Mutating an antibody Fv against a SUKH-3 domain protein

The target was a SUKH-3 domain containing protein from Mucilaginibacter: MFRFSDKTYKVLVDAGWHPQRNYDIGSFKECILNNGYRMSPIIEQFLMSYGGLKIEYNRKNGTKNSFHFDARTAIERVDDLWAQTTYYERLKVGLCVVGQADTDHLTLMMDETGKFYGGFDDFLCFIAESGEEAIEAMCSDREFEEIT

The starting Fv was: VH: QVQLVQSGAEVKKPGSSVKVSCKASGGSIEDDRIGWVRQAPGQGLEWVGSVIPVIGYINYARKFQGRVTITADKSSNIAYMELTSLRFEDTAVYYCARNDWKLIRTKGGRSSIAFDVWGQGTTVTVSS VL: QSALTQPPSASGSPGQSVTISCTGTYNDVGRYNSVSWYQQHAGKVPKLMIFEDSERPSGVPDRFSGSKSGNTASLTVSGLQAEDEADYYCSSSIFPSSELVFGGGTKLTVL

Here is the predicted structure of the unmutated complex.
């Protein structure tokens, strides 16, 4: 079982999360499938727990930042051609849009195994091996390695 | 509010290198896009490349790929552009400029680039 | 040269409107809201006038407006004044490479 740091746990609870959260993701699932993404059981379970949350946290320099897992809003804000093609040659796996970070500047994406990525333009970074690790890393204001 | 001050004019020989600095004041460049744009005498604006320091995203114009290095030092609030293997046609004014990346959201997964603060320019003259 | 195409010059009398075009392709002008416009007076640094096709930065008068139709972006200067005499450049990002390109520039003369 993944254990969040006390800081991360607090910002999650402040955003409306709790360990038994079971969010109705019907609109997200419909949106994901209608836009040609694949929804693995790992992505589905992640969104049932964290979908719809907007998490606000303080950066190391004291300024505010946020990320969210409103998958429908995130998908509606991207060009289908960009989201589905830009990173495939580098990763050789498909990505599903699940949210946004950096106050809606960075698109959050998961592969079918639950790995978490961020991107815009041709920029791509690896965030974490799982959704929970990604939440912890973002709330801790971690720097992420670019995938070139 | 943010102000950009560049290093002084340079006279260089063909085949040498130049490194131009761009120091910011009145705000941190960590969250900005710092771009480099040059203008040859009597000519238009030409993009060289950019960096977003907070995420380490560096992008170069294809024309300069292999000859240019753009960096930023977040602690000193200075961005740099180094251009190597200088040619006569590299004679230009080199501007640094910033885009407040946090205020301009991506649309369609693509960033909008709009340089709202410009340095005073650095004249680089390549002469034998 | 995948530069954006601008007319090399434009002119108008005080009080008139002048429109400067910026033509590219779907992938550099038409696809996204990424066109910016810059004003540059002789011997001065460029100044951002329009971003995201039609947005004005704070301090830019509303007589400067941006628009786009298909693969052509336009800067319109209404109520033309003597101080509007300058060079004007459009810019946009290129899909898929993410490069920024400028147009060749337009010299606006106030008669």

No binding was measured; every structure and effect described here is a computational prediction.

The first variant combined H:Y57L and H:G109H (H: and L: mark the heavy and light chains, each numbered sequentially; unprefixed residues are the target's). H:Y57, in CDR-H2, lay against F120 and F123 and hydrogen-bonded to D122, while H:G109, in CDR-H3, made a backbone hydrogen bond with D121. Against the starting design, the predicted outcome was a large loss. No reliable binding arrangement emerged. Leucine lacks tyrosine's ring and hydroxyl, and histidine adds bulk where there was none, so either mutation could have been responsible.

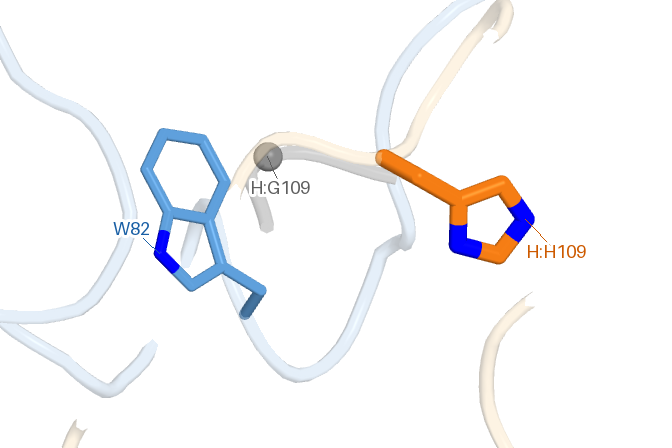
H:G109H near W82, with the variant laid onto the parent's pose; close-ups show old side chains in gray, new ones in orange and target residues in blue. In every panel, a dashed line is a polar contact in that particular model; the discussion ignores those that don't recur across predictions.

H:Y57P and H:G109L replaced the same aromatic contact and the same hydrogen-bonded glycine. In predicted binding, this variant was severely impaired. Its placement on the target was uncertain. Proline may have distorted CDR-H2 as well as removing the ring, and leucine may have crowded CDR-H3.

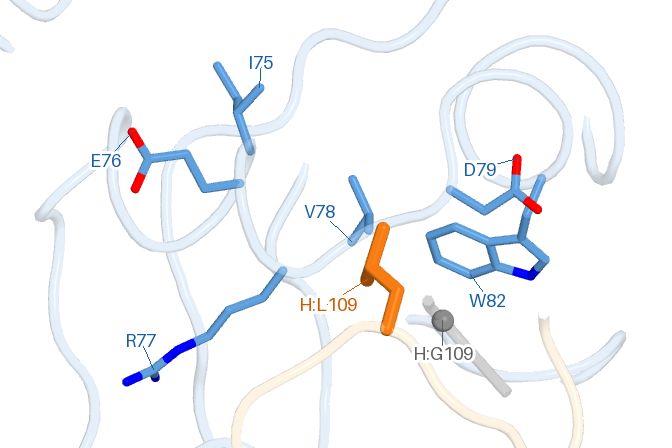
H:G109L beside residues I75 to D79 and W82, with the variant laid onto the parent's pose.

H:G108N changed the neighboring glycine, whose backbone hydrogen-bonded to that of R77. This variant was predicted to bind about as tightly as the parent sequence. The asparagine kept that bond, added a backbone bond to D79 and rested against it, while L:F95 met W82. There seemed to be room for a small polar side chain, but the added contacts brought no clear benefit, and the mutation was not retained.

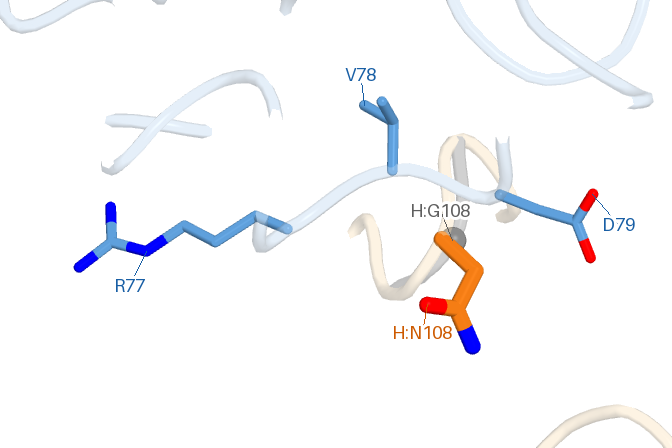
H:G108N with R77, V78 and D79.

H:I55A and H:S111F came next. H:I55, in CDR-H2, packed against F120 and F123, and H:S111, in CDR-H3, hydrogen-bonded to D121. Bearing these substitutions, the binder was expected to bind much less strongly. It could not be placed with confidence. Alanine would cover less of the aromatic surface, and phenylalanine would put a bulky ring in place of a hydroxyl suited to aspartate.

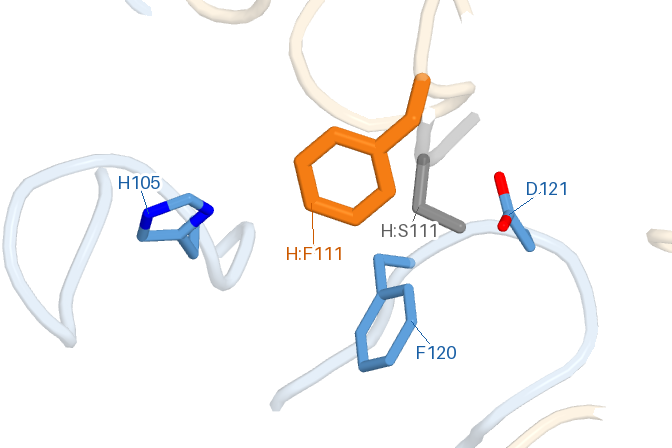
H:S111F with H105, F120 and D121.

Another variant paired H:G109L, at the glycine bonded to the D121 backbone, with L:R31K, at a CDR-L1 arginine that formed a salt bridge with D79. Together they greatly weakened predicted binding. No dependable pose was found. Since lysine preserves the charge and every replacement of H:G109 had accompanied a large loss, the glycine was the likelier cause, although it was never mutated alone.

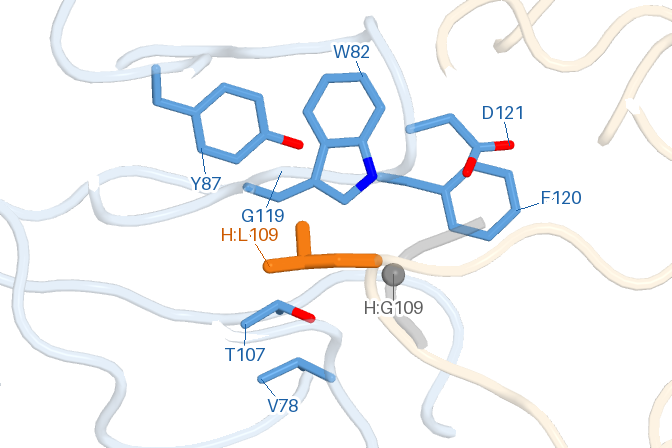
H:G109L among V78, W82, Y87, T107, G119, F120 and D121.

L:S93Y replaced a CDR-L3 serine that had no consistent contact with the target. The mutation seemed to enhance predicted affinity. The tyrosine hydrogen-bonded to D121, probably because it could carry a hydroxyl across a gap that serine could not span. The binder also shifted: H:D31 engaged T103 and H:E30 settled against R59, while the contacts of H:I55 with F123, H:W101 with H105 and H:G108 with R77 disappeared. The gain may therefore have reflected the new seating as well as the new bond. This variant became the parent sequence.

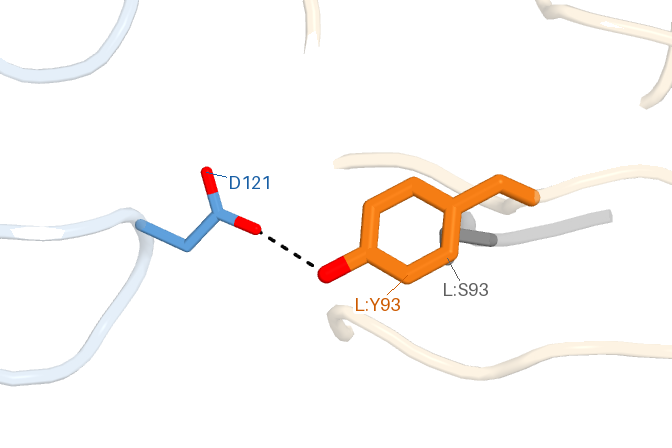
L:S93Y with D121.

On this background, H:R105T was combined with L:S98R. H:R105, in CDR-H3, lay on F120 and hydrogen-bonded to the backbones of R77 and H105; L:S98, in CDR-L3, only grazed W82, D121 and D122. Relative to the parent sequence, the computed outcome was a loss. The threonine merely brushed H105, and the new arginine formed a salt bridge with D122. The binder moved, recovering some starting contacts but separating H:E30 from R59 and N61. The added charge pair apparently could not offset the lost reach of H:R105 and the altered pose.

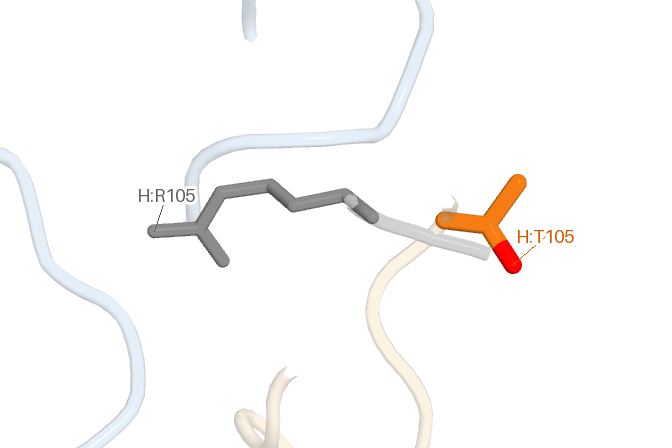
H:R105T, with the parent laid onto the variant's pose and no target residue near enough to draw.

H:I55P and L:Y93F altered an isoleucine now nestled against D102, H105, L106 and F120, and the tyrosine bonded to D121. Binding was predicted to be badly impaired. The complex had no trustworthy pose. Phenylalanine lacks the hydroxyl needed for that bond, and proline both reaches less far than isoleucine and constrains the backbone; their effects could not be separated.

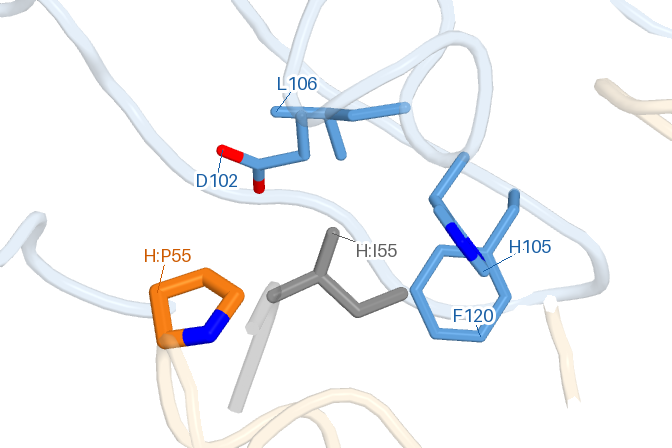
H:I55P with D102, H105, L106 and F120.

H:R33L and H:I104T were tested together. H:R33, in CDR-H1, made only glancing contact with F120, whereas H:I104, in CDR-H3, packed against both H105 and F120. The variant was modelled as binding far more loosely than the parent sequence. Neither new residue held a contact, and H:Y57 no longer packed against D122. The smaller, more polar threonine probably covered the target's rings poorly, though the arginine may also have supported the binding loops.

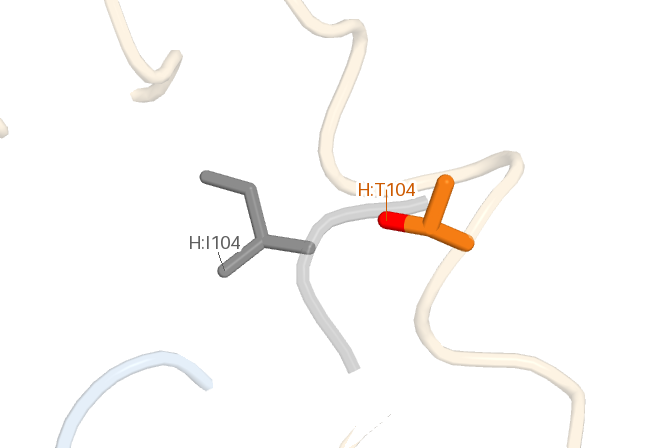
H:I104T, with the parent laid onto the variant's pose and no target residue within drawing range.

H:R110S and L:Y93D replaced a CDR-H3 arginine lightly touching D79 and the tyrosine that reached D121. With these substitutions, the binder was predicted to bind less strongly. The serine just skimmed D121, and the aspartate made no lasting contact. The pose shifted, restoring the backbone bond from H:G109 to D121 but breaking the salt bridge from H:E30 to R59. Removing a positive charge and adding a negative one probably suited this acidic surface poorly.

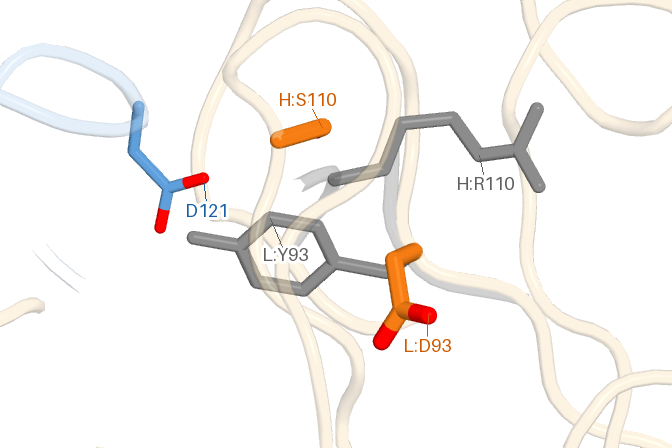
H:R110S and L:Y93D near D121, with the parent laid onto the variant's pose.

H:R110K changed only that arginine at the edge of D79. It left predicted binding essentially as it was. The lysine formed a salt bridge with D79, suggesting that either basic residue could serve here, though the extra contact gave no evident advantage. The parent sequence kept its arginine.

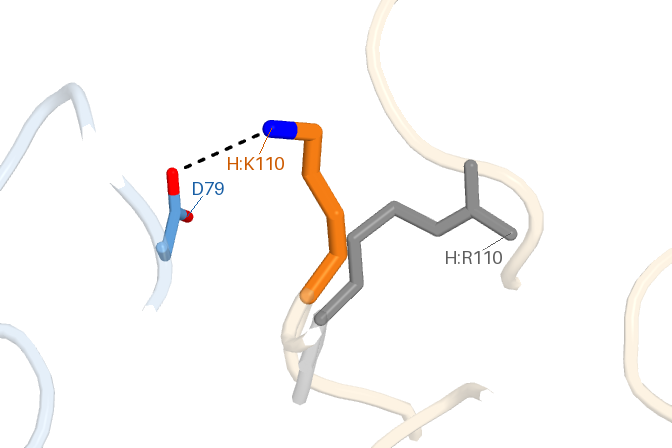
H:R110K with D79.

H:Y57L was then made alone, at the tyrosine that packed against F120, D122 and F123 and hydrogen-bonded to D122. It appeared to diminish computed affinity sharply. No convincing pose remained. Hydrophobicity alone was evidently insufficient, probably because tyrosine offers both a flat ring for the phenylalanines and a hydroxyl for the aspartate. This mutation could also have accounted for the first variant's loss, which weakened the case against replacing H:G109.

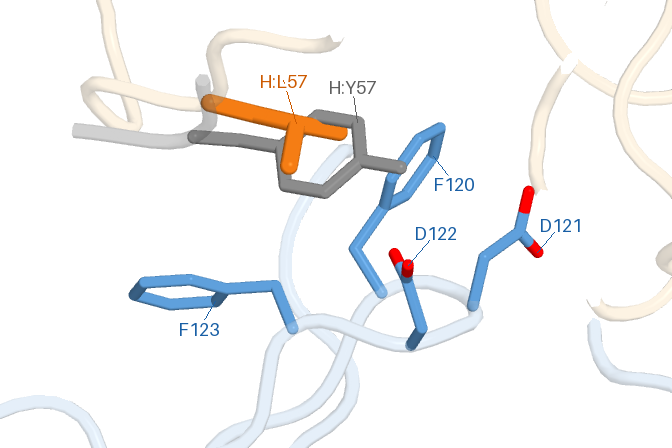
H:Y57L with F120, D121, D122 and F123.

H:I52M replaced a CDR-H2 isoleucine resting on F120. Compared with the parent sequence, the predicted result was a loss. Methionine reached H105 as well as F120, and H:W101 and L:Y32 gained contacts with H105 and D79, respectively. However, H:I104 left H105 and H:D31 left T103. The longer, more flexible side chain may have disturbed its neighbors, so that touching more of the target did not mean fitting it better.

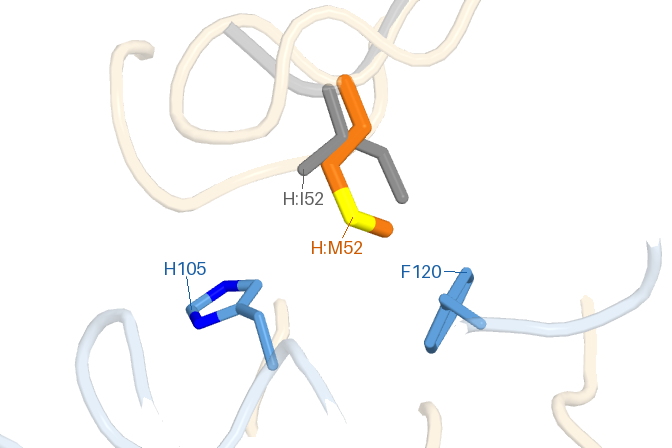
H:I52M with H105 and F120.

H:I55P and H:Y57N changed two CDR-H2 residues that shared F120, the isoleucine extending toward L106 and the tyrosine toward D122 and F123. In modelled binding, this variant was greatly impaired. Its position on the target was unresolved. Asparagine can hydrogen-bond but lacks tyrosine's length and ring. Losing the tyrosine may have been enough, so the proline's contribution remained unknown.

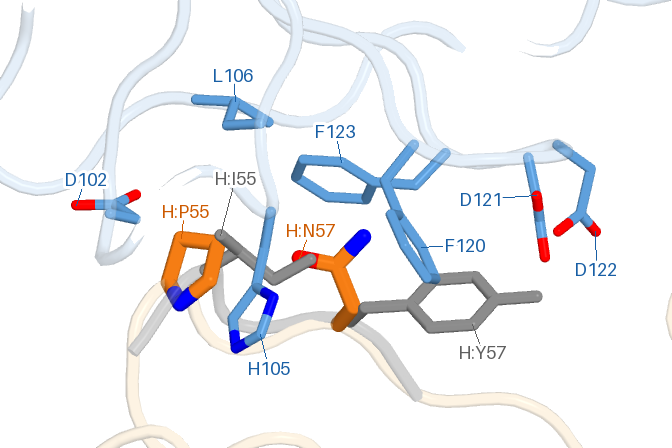
H:Y57N and H:I55P near D102, H105, L106 and F120 to F123, with the variant laid onto the parent's pose.

H:R105L and H:S111G removed the arginine that contacted R77, H105 and F120 and the serine hydrogen-bonded to D121. This variant was expected to bind more loosely than the parent sequence. The leucine only brushed D104 and the glycine D121. H:V54 and H:W101 picked up packing against H105, but H:I104 lost it, and H:D31 lost its bond to T103. Neither replacement has a side chain able to donate a hydrogen bond, a plausible reason for the decline.

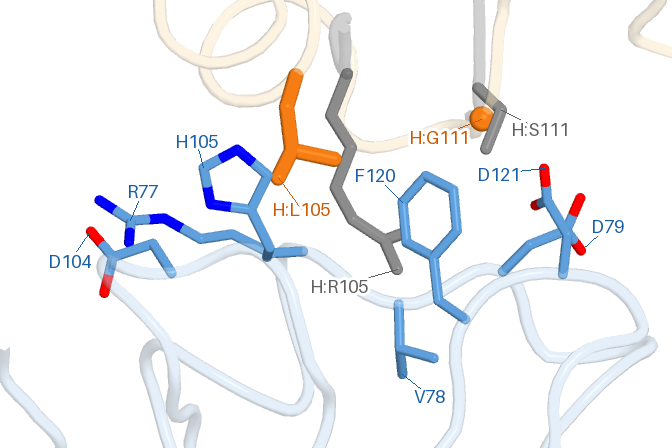
H:R105L and H:S111G with R77, V78, D79, D104, H105, F120 and D121.

H:E30I was combined with H:W101G. H:E30, in CDR-H1, packed against R59, formed a salt bridge with it and hydrogen-bonded to N61; H:W101, in CDR-H3, rested on T103. Carrying both substitutions, the binder was predicted to bind much more strongly. The isoleucine kept only the packing against R59, and the glycine scarcely touched H105. H:V54 gained contact with H105, while H:I104 lost it and H:D31 stopped packing on T103. These contacts did not explain so large a gain. Removing the bulky tryptophan may have let the loops settle, and H:D31 still paired with R59, but neither mutation was tested alone. Both were retained.

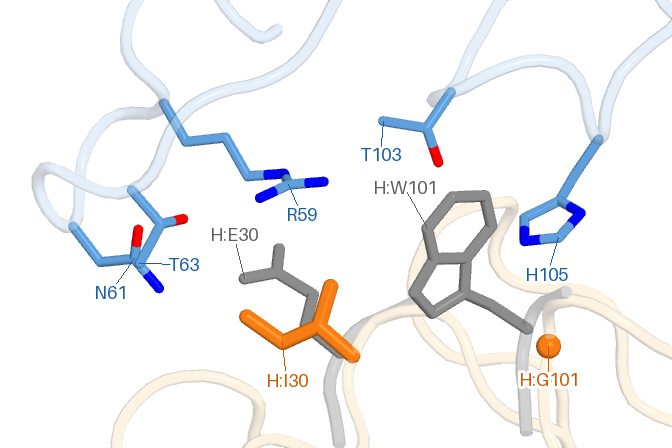
H:E30I and H:W101G with R59, N61, T63, T103 and H105.

The best design thus carried L:S93Y, H:E30I and H:W101G. It had a confidently modelled interface and far better predicted binding than the starting Fv. Its sequence was: VH: QVQLVQSGAEVKKPGSSVKVSCKASGGSIIDDRIGWVRQAPGQGLEWVGSVIPVIGYINYARKFQGRVTITADKSSNIAYMELTSLRFEDTAVYYCARNDGKLIRTKGGRSSIAFDVWGQGTTVTVSS VL: QSALTQPPSASGSPGQSVTISCTGTYNDVGRYNSVSWYQQHAGKVPKLMIFEDSERPSGVPDRFSGSKSGNTASLTVSGLQAEDEADYYCSSYIFPSSELVFGGGTKLTVL

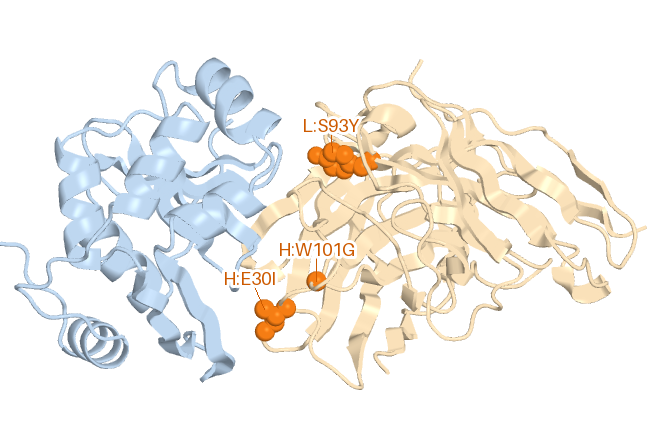
The final complex, with the target in pale blue, the binder in pale orange and side chains differing from the start as orange spheres.

Overall, the predictions favored hydrophobic cover for the strand residues F120, F123, H105 and L106. The clearest requirement was tyrosine at H:57, which also bonded to D122. Isoleucine was preferred to methionine at H:52, and branched side chains at H:54, H:55 and H:104 completed the cover, with H:R105 also lying on F120. The acidic loop alongside favored hydroxyl groups, from L:Y93 and H:S111 for D121 and from L:S98 for D122. Nearby, H:R110 paired with D79 and D80, and L:F95 packed against L81 and W82. At R59, H:D31 supplied the negative charge, and isoleucine at H:30 was favored together with glycine at H:101.

The predictions argued against replacing H:Y57 and, on the weaker evidence of paired mutations, against shortening H:I55, H:I104 or H:R105, adding bulk at H:G109, or removing the hydroxyls facing D121. They favored keeping this arrangement intact over simply adding contacts, since new salt bridges and extra packing repeatedly brought no computed gain.